Edits to a nanobody designed against a Burkholderia ABC transporter

Target, a Burkholderia ABC transporter (possibly a single domain): MPLAEHIDEVLGEREGHRAPRERFELELEDHLDPRSADQALRGVIDWGRYAGLLDYDDHTRTFGR

Starting nanobody (both chains numbered sequentially, without an antibody scheme): QVQLVESGGGSVQAGGSLRLSCAASGSISDYDVLAWFRQAPGKGREGVAVIIYIILYRDAVKGRFTISQDNAKNTLYLQMNSLKPEDTAMYYCAAQRLSDYYDSGGNIEETVYWGQGTQVTVSS

Predicted starting complex, target first:
Amino acid sequence: MPLAEHIDEVLGEREGHRAPRERFELELEDHLDPRSADQALRGVIDWGRYAGLLDYDDHTRTFGR
Amino acid sequence: QVQLVESGGGSVQAGGSLRLSCAASGSISDYDVLAWFRQAPGKGREGVAVIIYIILYRDAVKGRFTISQDNAKNTLYLQMNSLKPEDTAMYYCAAQRLSDYYDSGGNIEETVYWGQGTQVTVSS
């Protein structure tokens, strides 16, 4: 399975449909250096909000639906 | 600069399928973000699917639509199955280099490229 739907699957599996940012940083760091993984996740957050596809709480650093 | 041209729209009965194509004038592998948006009459433009290291889908289309890309053909696709009347909209593709986004100070609108759109009409 491509990493591409992973955040959505993890949210579907968790009670309350929330997951911490760090869950996904670790997976990206298997393929990217930490700076690149951080930039990738920031991009995901920004585009998810722009497109209306993903919620992210900056205070709790948590993805939601 | 890249030019994006959508095709594959049309009219279809509910339950039908369409595949949209977005042909790029340059290499789409140079873009970190590839996306499909849609806009129904009298409504705001909304995201349908976005590739940005991962793929994000609007809840209403999950399991029915699939975004994909063919870098050899410089084409982005949206496979649309089990179409519903509420999927009726003008569909647009979009592309962005994240380096341009960061260099602009974080303004997506200033650095995103849009296609002109292709109409999808689903009748019951």

Nothing was measured in the laboratory; every structure and outcome was a computational prediction.

Mutant 1. Gln96Trp+Glu109Lys was modeled in CDR3 and appeared to impair binding severely. In the starting design, binder Gln96 lay against target Trp47 and hydrogen-bonded to it, while binder Glu109 hydrogen-bonded to target Tyr50. The mutant could not be placed reliably, so disruption of these bonds was a plausible but unconfirmed cause. The starting design was retained.

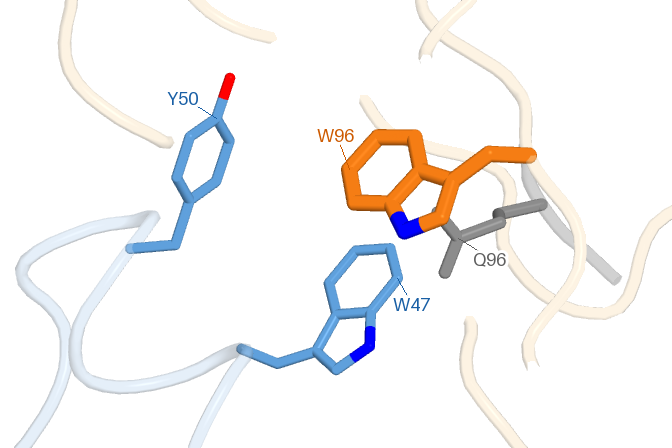
Gln96Trp is shown with target Trp47 and Tyr50, with the old side chain gray, the new one orange and target residues blue. Here and below, any dashes link polar atoms that lie close in one sampled model; only those that persist from model to model count as bonds in the text.

Mutant 2. Carrying Tyr53Phe+Tyr57Glu+Tyr102Phe, the binder was predicted to bind better and became the best design so far. In CDR2, residue 53 still rested on target Ala40, and residue 57 still only grazed target Leu53. In CDR3, removing the hydroxyl of residue 102 cost a hydrogen bond to the backbone of target Gln39, but the ring now met both Gln39 and Arg42. Binder Val50 lost contact with target Trp47. No single edit could be credited from this comparison.

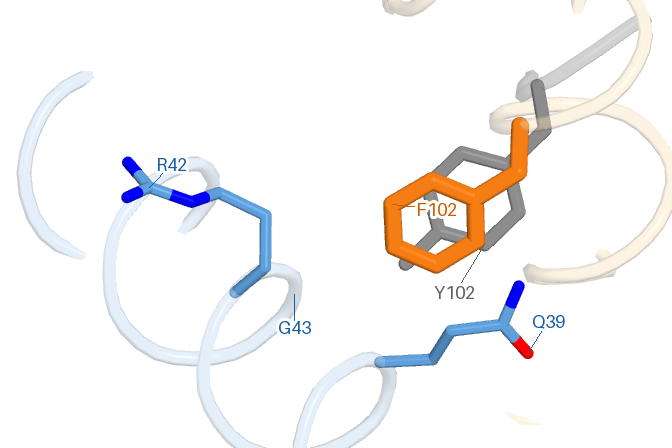
Tyr102Phe is shown with target Gln39, Arg42 and Gly43.

Mutant 3. The CDR2 edits Ile52Trp+Ile55Thr+Leu56Tyr seemed to leave predicted affinity far lower and were discarded. Binder Ile52 had fitted against target Gly43, Val44 and Trp47, binder Ile55 had made a backbone hydrogen bond to target His6, and binder Leu56 had touched target Leu53. The larger rings may have crowded this surface, although no dependable binding arrangement emerged to show it.

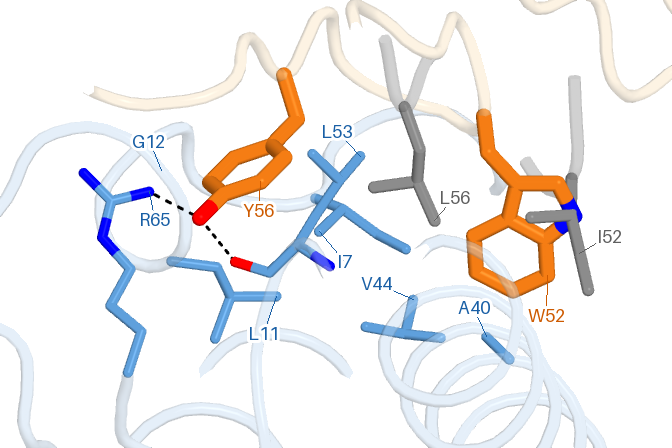
Ile52Trp and Leu56Tyr are shown with target residues including Ile7, Ala40, Val44 and Leu53.

Mutant 4. Ile54Phe was modeled alone and appeared to enhance binding greatly. At this CDR2 position, isoleucine had reached only target Ile7, whereas phenylalanine contacted target Ile7, Val10, Phe24, Glu27, Leu28 and Val44. The ring probably filled a largely hydrophobic pocket between helices. Nearby, binder Phe53 gained contact with target Leu28, and binder Ile55 met target Ala4 and formed a backbone hydrogen bond with target Glu5. The edit was carried forward.

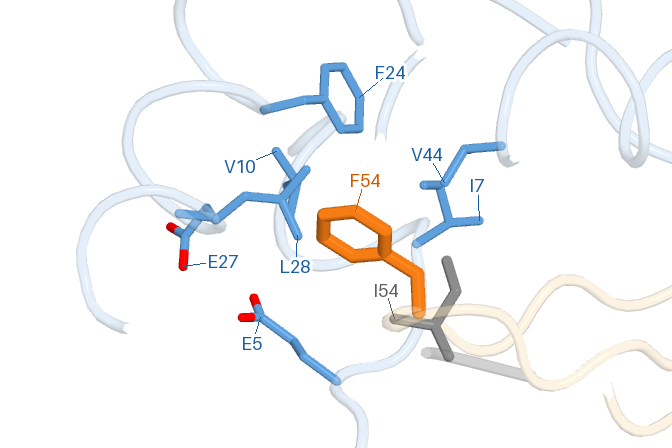
Ile54Phe is shown with target Glu5, Ile7, Val10, Phe24, Glu27, Leu28 and Val44.

Mutant 5. With Leu98Thr in CDR3, the binder was predicted to bind much like the best design so far. The shorter side chain gave up contact with target Gly43 and found no stable replacement, while contacts elsewhere were both gained and lost. The Gly43 contact therefore seemed dispensable, but the edit was not adopted.

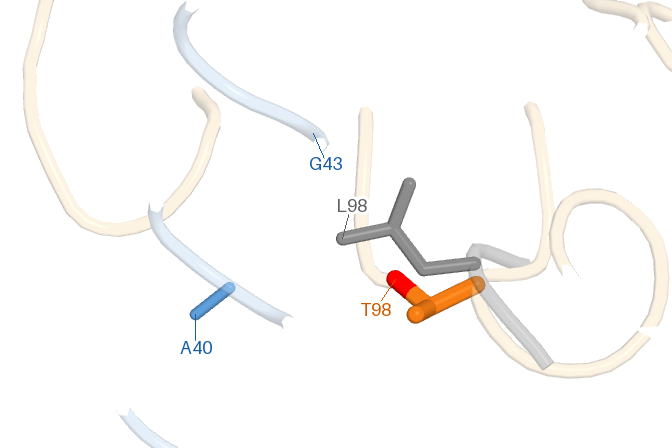
Leu98Thr is shown with target Ala40 and Gly43.

Mutant 6. Leu56Ile+Ile108Tyr seemed to leave predicted affinity higher, and both edits were kept. Binder Ile56 added target Leu54 to the existing hydrophobic contacts with target Ile7 and Leu53. In CDR3, Tyr108 stayed against target Trp47 and Tyr50 and added a hydrogen bond to the backbone of target Asp46. New backbone hydrogen bonds joined binder Phe53 to target Leu3 and binder Glu57 to target Asp8, although binder Glu109 lost its hold on target Tyr50. Either edit, or both, could have supplied the gain.

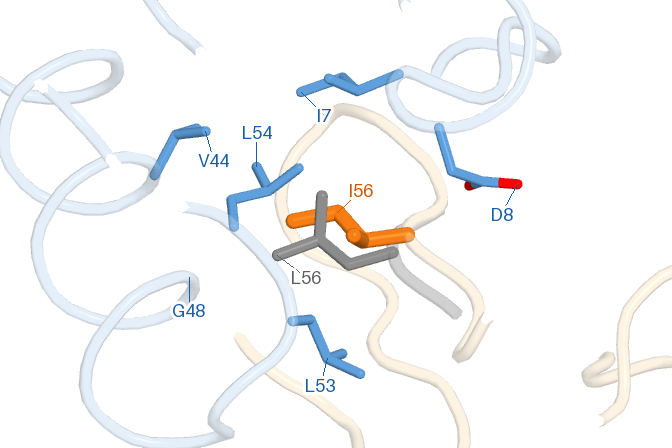
Leu56Ile is shown with target Ile7, Asp8, Val44, Gly48, Leu53 and Leu54.

Mutant 7. Phe53Met, when modeled, appeared to weaken binding sharply and was dropped. Methionine still touched target Leu28 but lost both the contact with target Ala40 and the backbone hydrogen bond with target Leu3. A rigid ring may have braced this part of CDR2 better than a flexible hydrophobic chain.

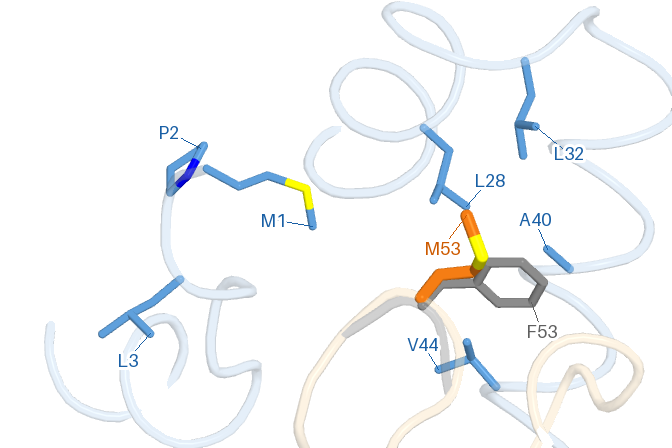
Phe53Met is shown with target residues including Leu3, Leu28 and Ala40.

Mutant 8. Carrying Ile55Leu+Arg58Phe in CDR2, the binder was predicted to bind far worse, and neither edit was kept. Binder Ile55 had paired its backbone with target Glu5 and Ile7 while touching His6. Binder Arg58 had lain on target Leu53 and hydrogen-bonded to the backbone of target Gly52. Beta-branched isoleucine suits an extended backbone, and a phenyl ring cannot replace arginine's hydrogen bonds, but without a reliable complex both explanations remained tentative.

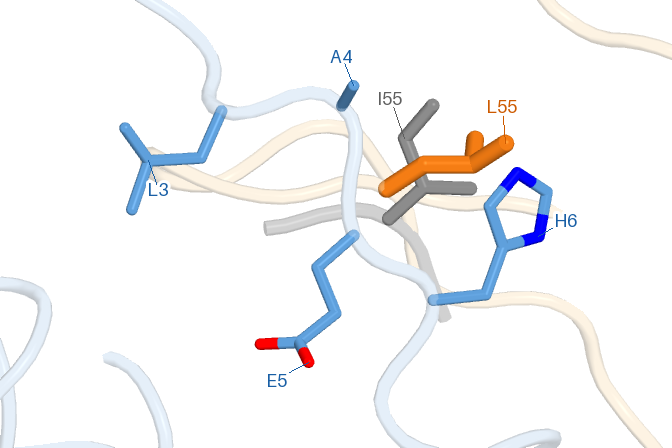
Ile55Leu, laid onto the earlier design's pose, is shown with target Leu3, Ala4, Glu5 and His6.

Mutant 9. Ile56Val+Leu98Thr seemed to leave computed affinity much lower and was rejected. Binder Val56 retained target Ile7, Leu53 and Leu54 as partners, while binder Thr98 again lost target Gly43 and binder Phe54 lost target Leu3. Because Leu98Thr had been neutral in an earlier background, suspicion fell on valine, which may have filled the hydrophobic patch less completely.

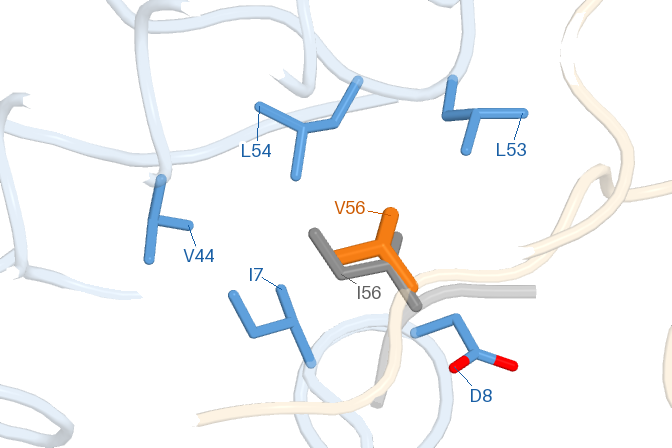
Ile56Val is shown with target Ile7, Asp8, Val44, Leu53 and Leu54.

Mutant 10. Phe54Asp+Tyr108His was modeled next and appeared to impair binding greatly. Binder Asp54 left the pocket and hydrogen-bonded to the backbone of target Leu3, Ala4 and Glu5, close to the negative charge of Glu5. Binder Phe53 and Ile55 each lost a backbone hydrogen bond. Binder His108 still contacted target Asp46, Trp47 and Tyr50, now hydrogen-bonding to Trp47, so the vacated pocket was the likelier cause, though it was not isolated. Both edits were discarded.

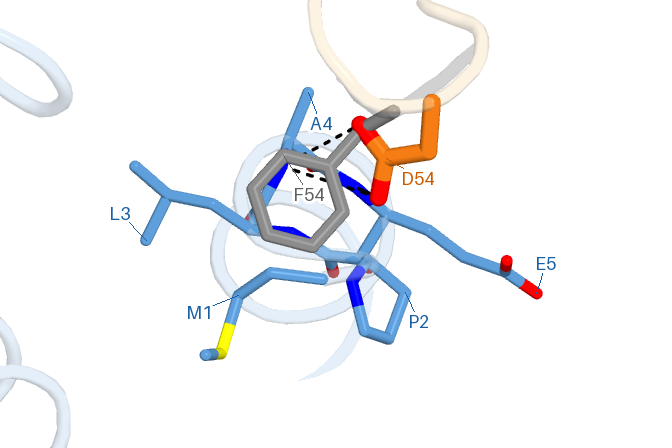
Phe54Asp is shown with target Met1 through Glu5, with the old binder laid onto the new pose.

Mutant 11. With the reversion Glu57Tyr, the binder was predicted to bind worse than the best design so far. Tyrosine kept the backbone hydrogen bond to target Asp8 but leaned on that residue instead of target His6. Removing a negative charge near target Asp8 and Glu9 might have been expected to help, so the contacts did not clearly explain the result. Binder Glu57 stayed.

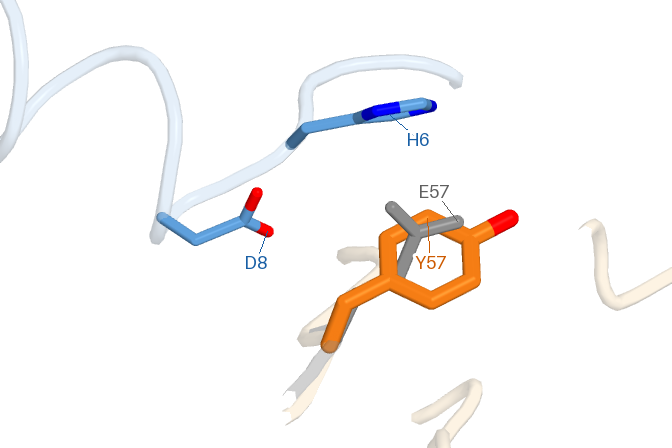
Glu57Tyr is shown with target His6 and Asp8.

Mutant 12. Phe54Ser+Leu98Asn+Phe102Tyr seemed to leave predicted affinity far lower and was set aside. No trustworthy complex was obtained. A small polar serine was unlikely to replace binder Phe54 in its pocket, but disturbing binder Leu98 at target Gly43, or binder Phe102 at target Gln39 and Arg42, could also have contributed.

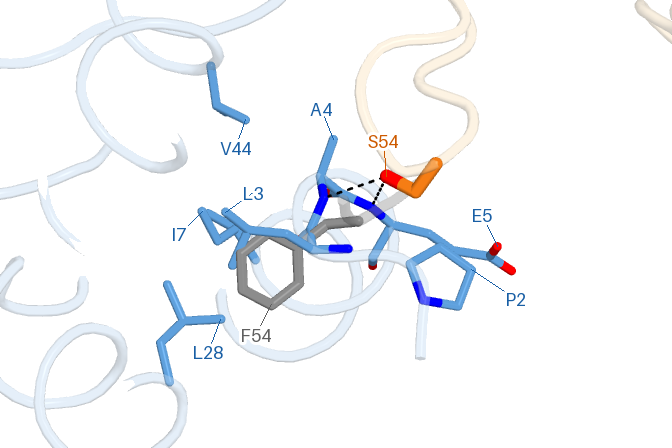
Phe54Ser is shown with target residues including Leu3, Ile7, Leu28 and Val44.

Mutant 13. Ile51Asp+Ile56Val was modeled in CDR2 and appeared to weaken binding severely, so it was not kept. Binder residue 51 only brushed target Pro2 before and after, and residue 56 kept the same partners, leaving the loss unexplained by contacts. Valine had now featured in two large losses, although the new charge might also have destabilized the nanobody.

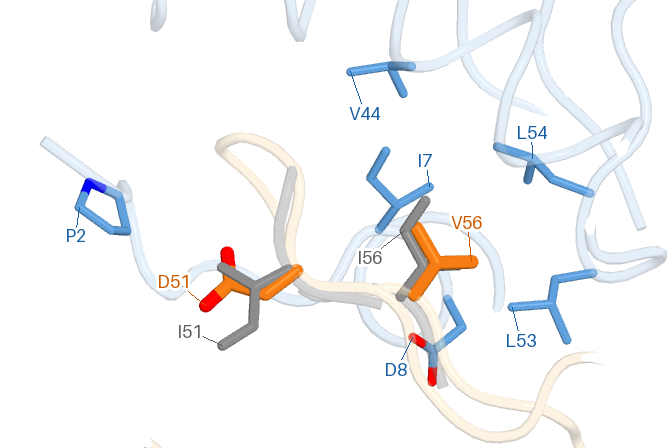
Ile51Asp and Ile56Val are shown with target Pro2, Ile7, Asp8, Val44, Leu53 and Leu54.

Mutant 14. Carrying Glu57Tyr+Arg58His, the binder was predicted to bind worse, and the pair was dropped. Binder His58 remained on target Leu53 but lacked arginine's hydrogen bond to the backbone of target Gly52. This time binder Tyr57 touched both target His6 and Asp8. Since Glu57Tyr alone had been unfavorable, no separate cost could be assigned to histidine.

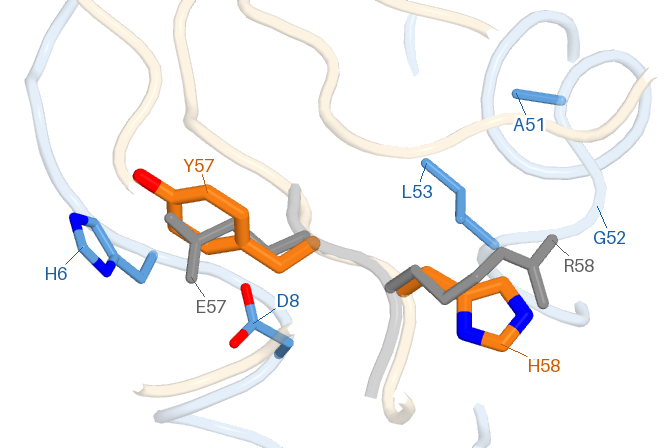
Glu57Tyr and Arg58His are shown with target His6, Asp8, Ala51, Gly52 and Leu53.

Mutant 15. Val33Phe+Tyr108Trp seemed to leave modeled affinity much lower and was rejected. In CDR1, Phe33 still met target Trp47. Binder Trp108 stayed on target Trp47 and Tyr50 but lost the hydrogen bond to the backbone of target Asp46. The CDR2 backbone bonds to target Leu3 and Asp8 also disappeared, suggesting that added bulk around target Trp47 had shifted the binder.

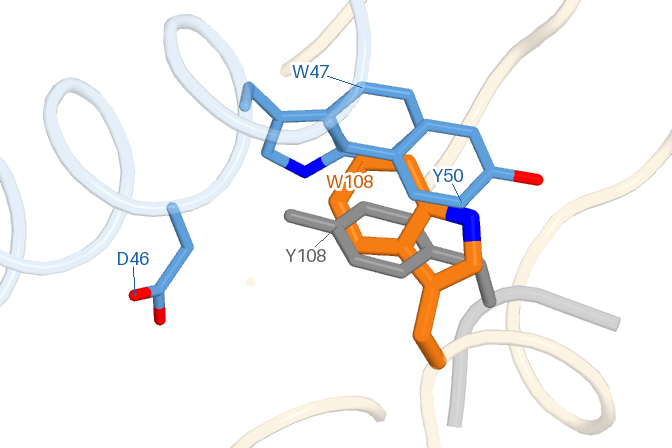
Tyr108Trp is shown with target Asp46, Trp47 and Tyr50.

Mutant 16. Ile52Leu, modeled alone, appeared to impair binding greatly and was not adopted. Leucine kept target Gly43 and Val44 but lost Trp47. Binder Phe53 also lost its backbone bond to target Leu3, and binder Phe54 and Glu57 lost contact with target Leu3 and His6, respectively. As the two side chains are isomers, branching probably mattered for seating CDR2.

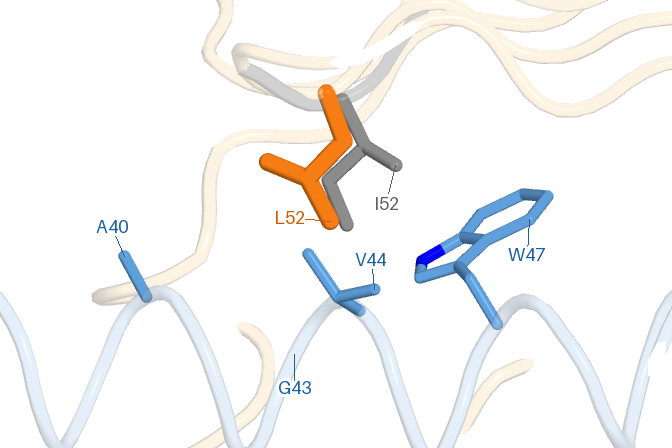
Ile52Leu is shown with target Ala40, Gly43, Val44 and Trp47.

The best design overall was mutant 6, carrying Tyr53Phe+Ile54Phe+Leu56Ile+Tyr57Glu+Tyr102Phe+Ile108Tyr. It had a confidently modeled interface and was predicted to bind far better than the starting nanobody.

Final sequence: QVQLVESGGGSVQAGGSLRLSCAASGSISDYDVLAWFRQAPGKGREGVAVIIFFIIERDAVKGRFTISQDNAKNTLYLQMNSLKPEDTAMYYCAAQRLSDYFDSGGNYEETVYWGQGTQVTVSS

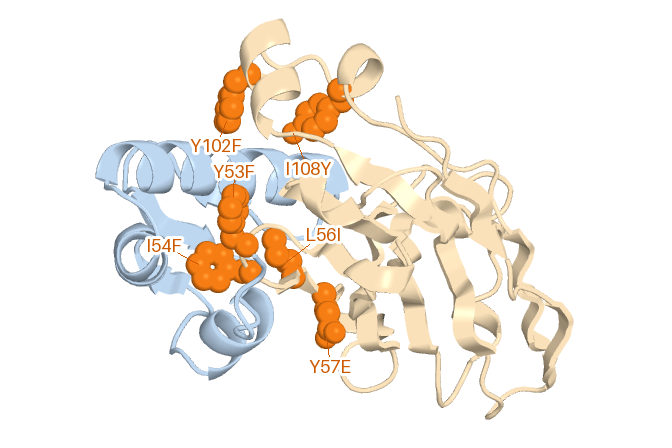
The final complex is shown with the target pale blue, the binder pale orange and side chains that differ from the start as orange spheres.

The predictions favored a closely fitted hydrophobic CDR2 whose backbone paired with the target's N-terminal segment. The clearest gain came from binder Phe54 in the pocket formed by target Leu3, Ile7, Phe24, Leu28 and Val44. Single edits also supported isoleucine over leucine at binder position 52, phenylalanine over methionine at 53 and glutamate over tyrosine at 57. Combined edits gave less direct support for binder Ile56 against target Ile7, Leu53 and Leu54, and for the hydrogen-bonding binder Arg58.

A second patch, around target Asp46, Trp47 and Tyr50, was covered by hydrophobic binder residues such as Val33 and Phe37 and by the hydrogen-bonding Gln96, Tyr101 and Tyr108, although none was varied alone. The predictions argued against small polar or charged residues at binder position 54, valine at 56 and oversized rings around target Trp47, each on the evidence of combined edits. Even conservative exchanges in CDR2 could carry a large predicted cost, so side-chain shape appeared to matter alongside hydrophobicity.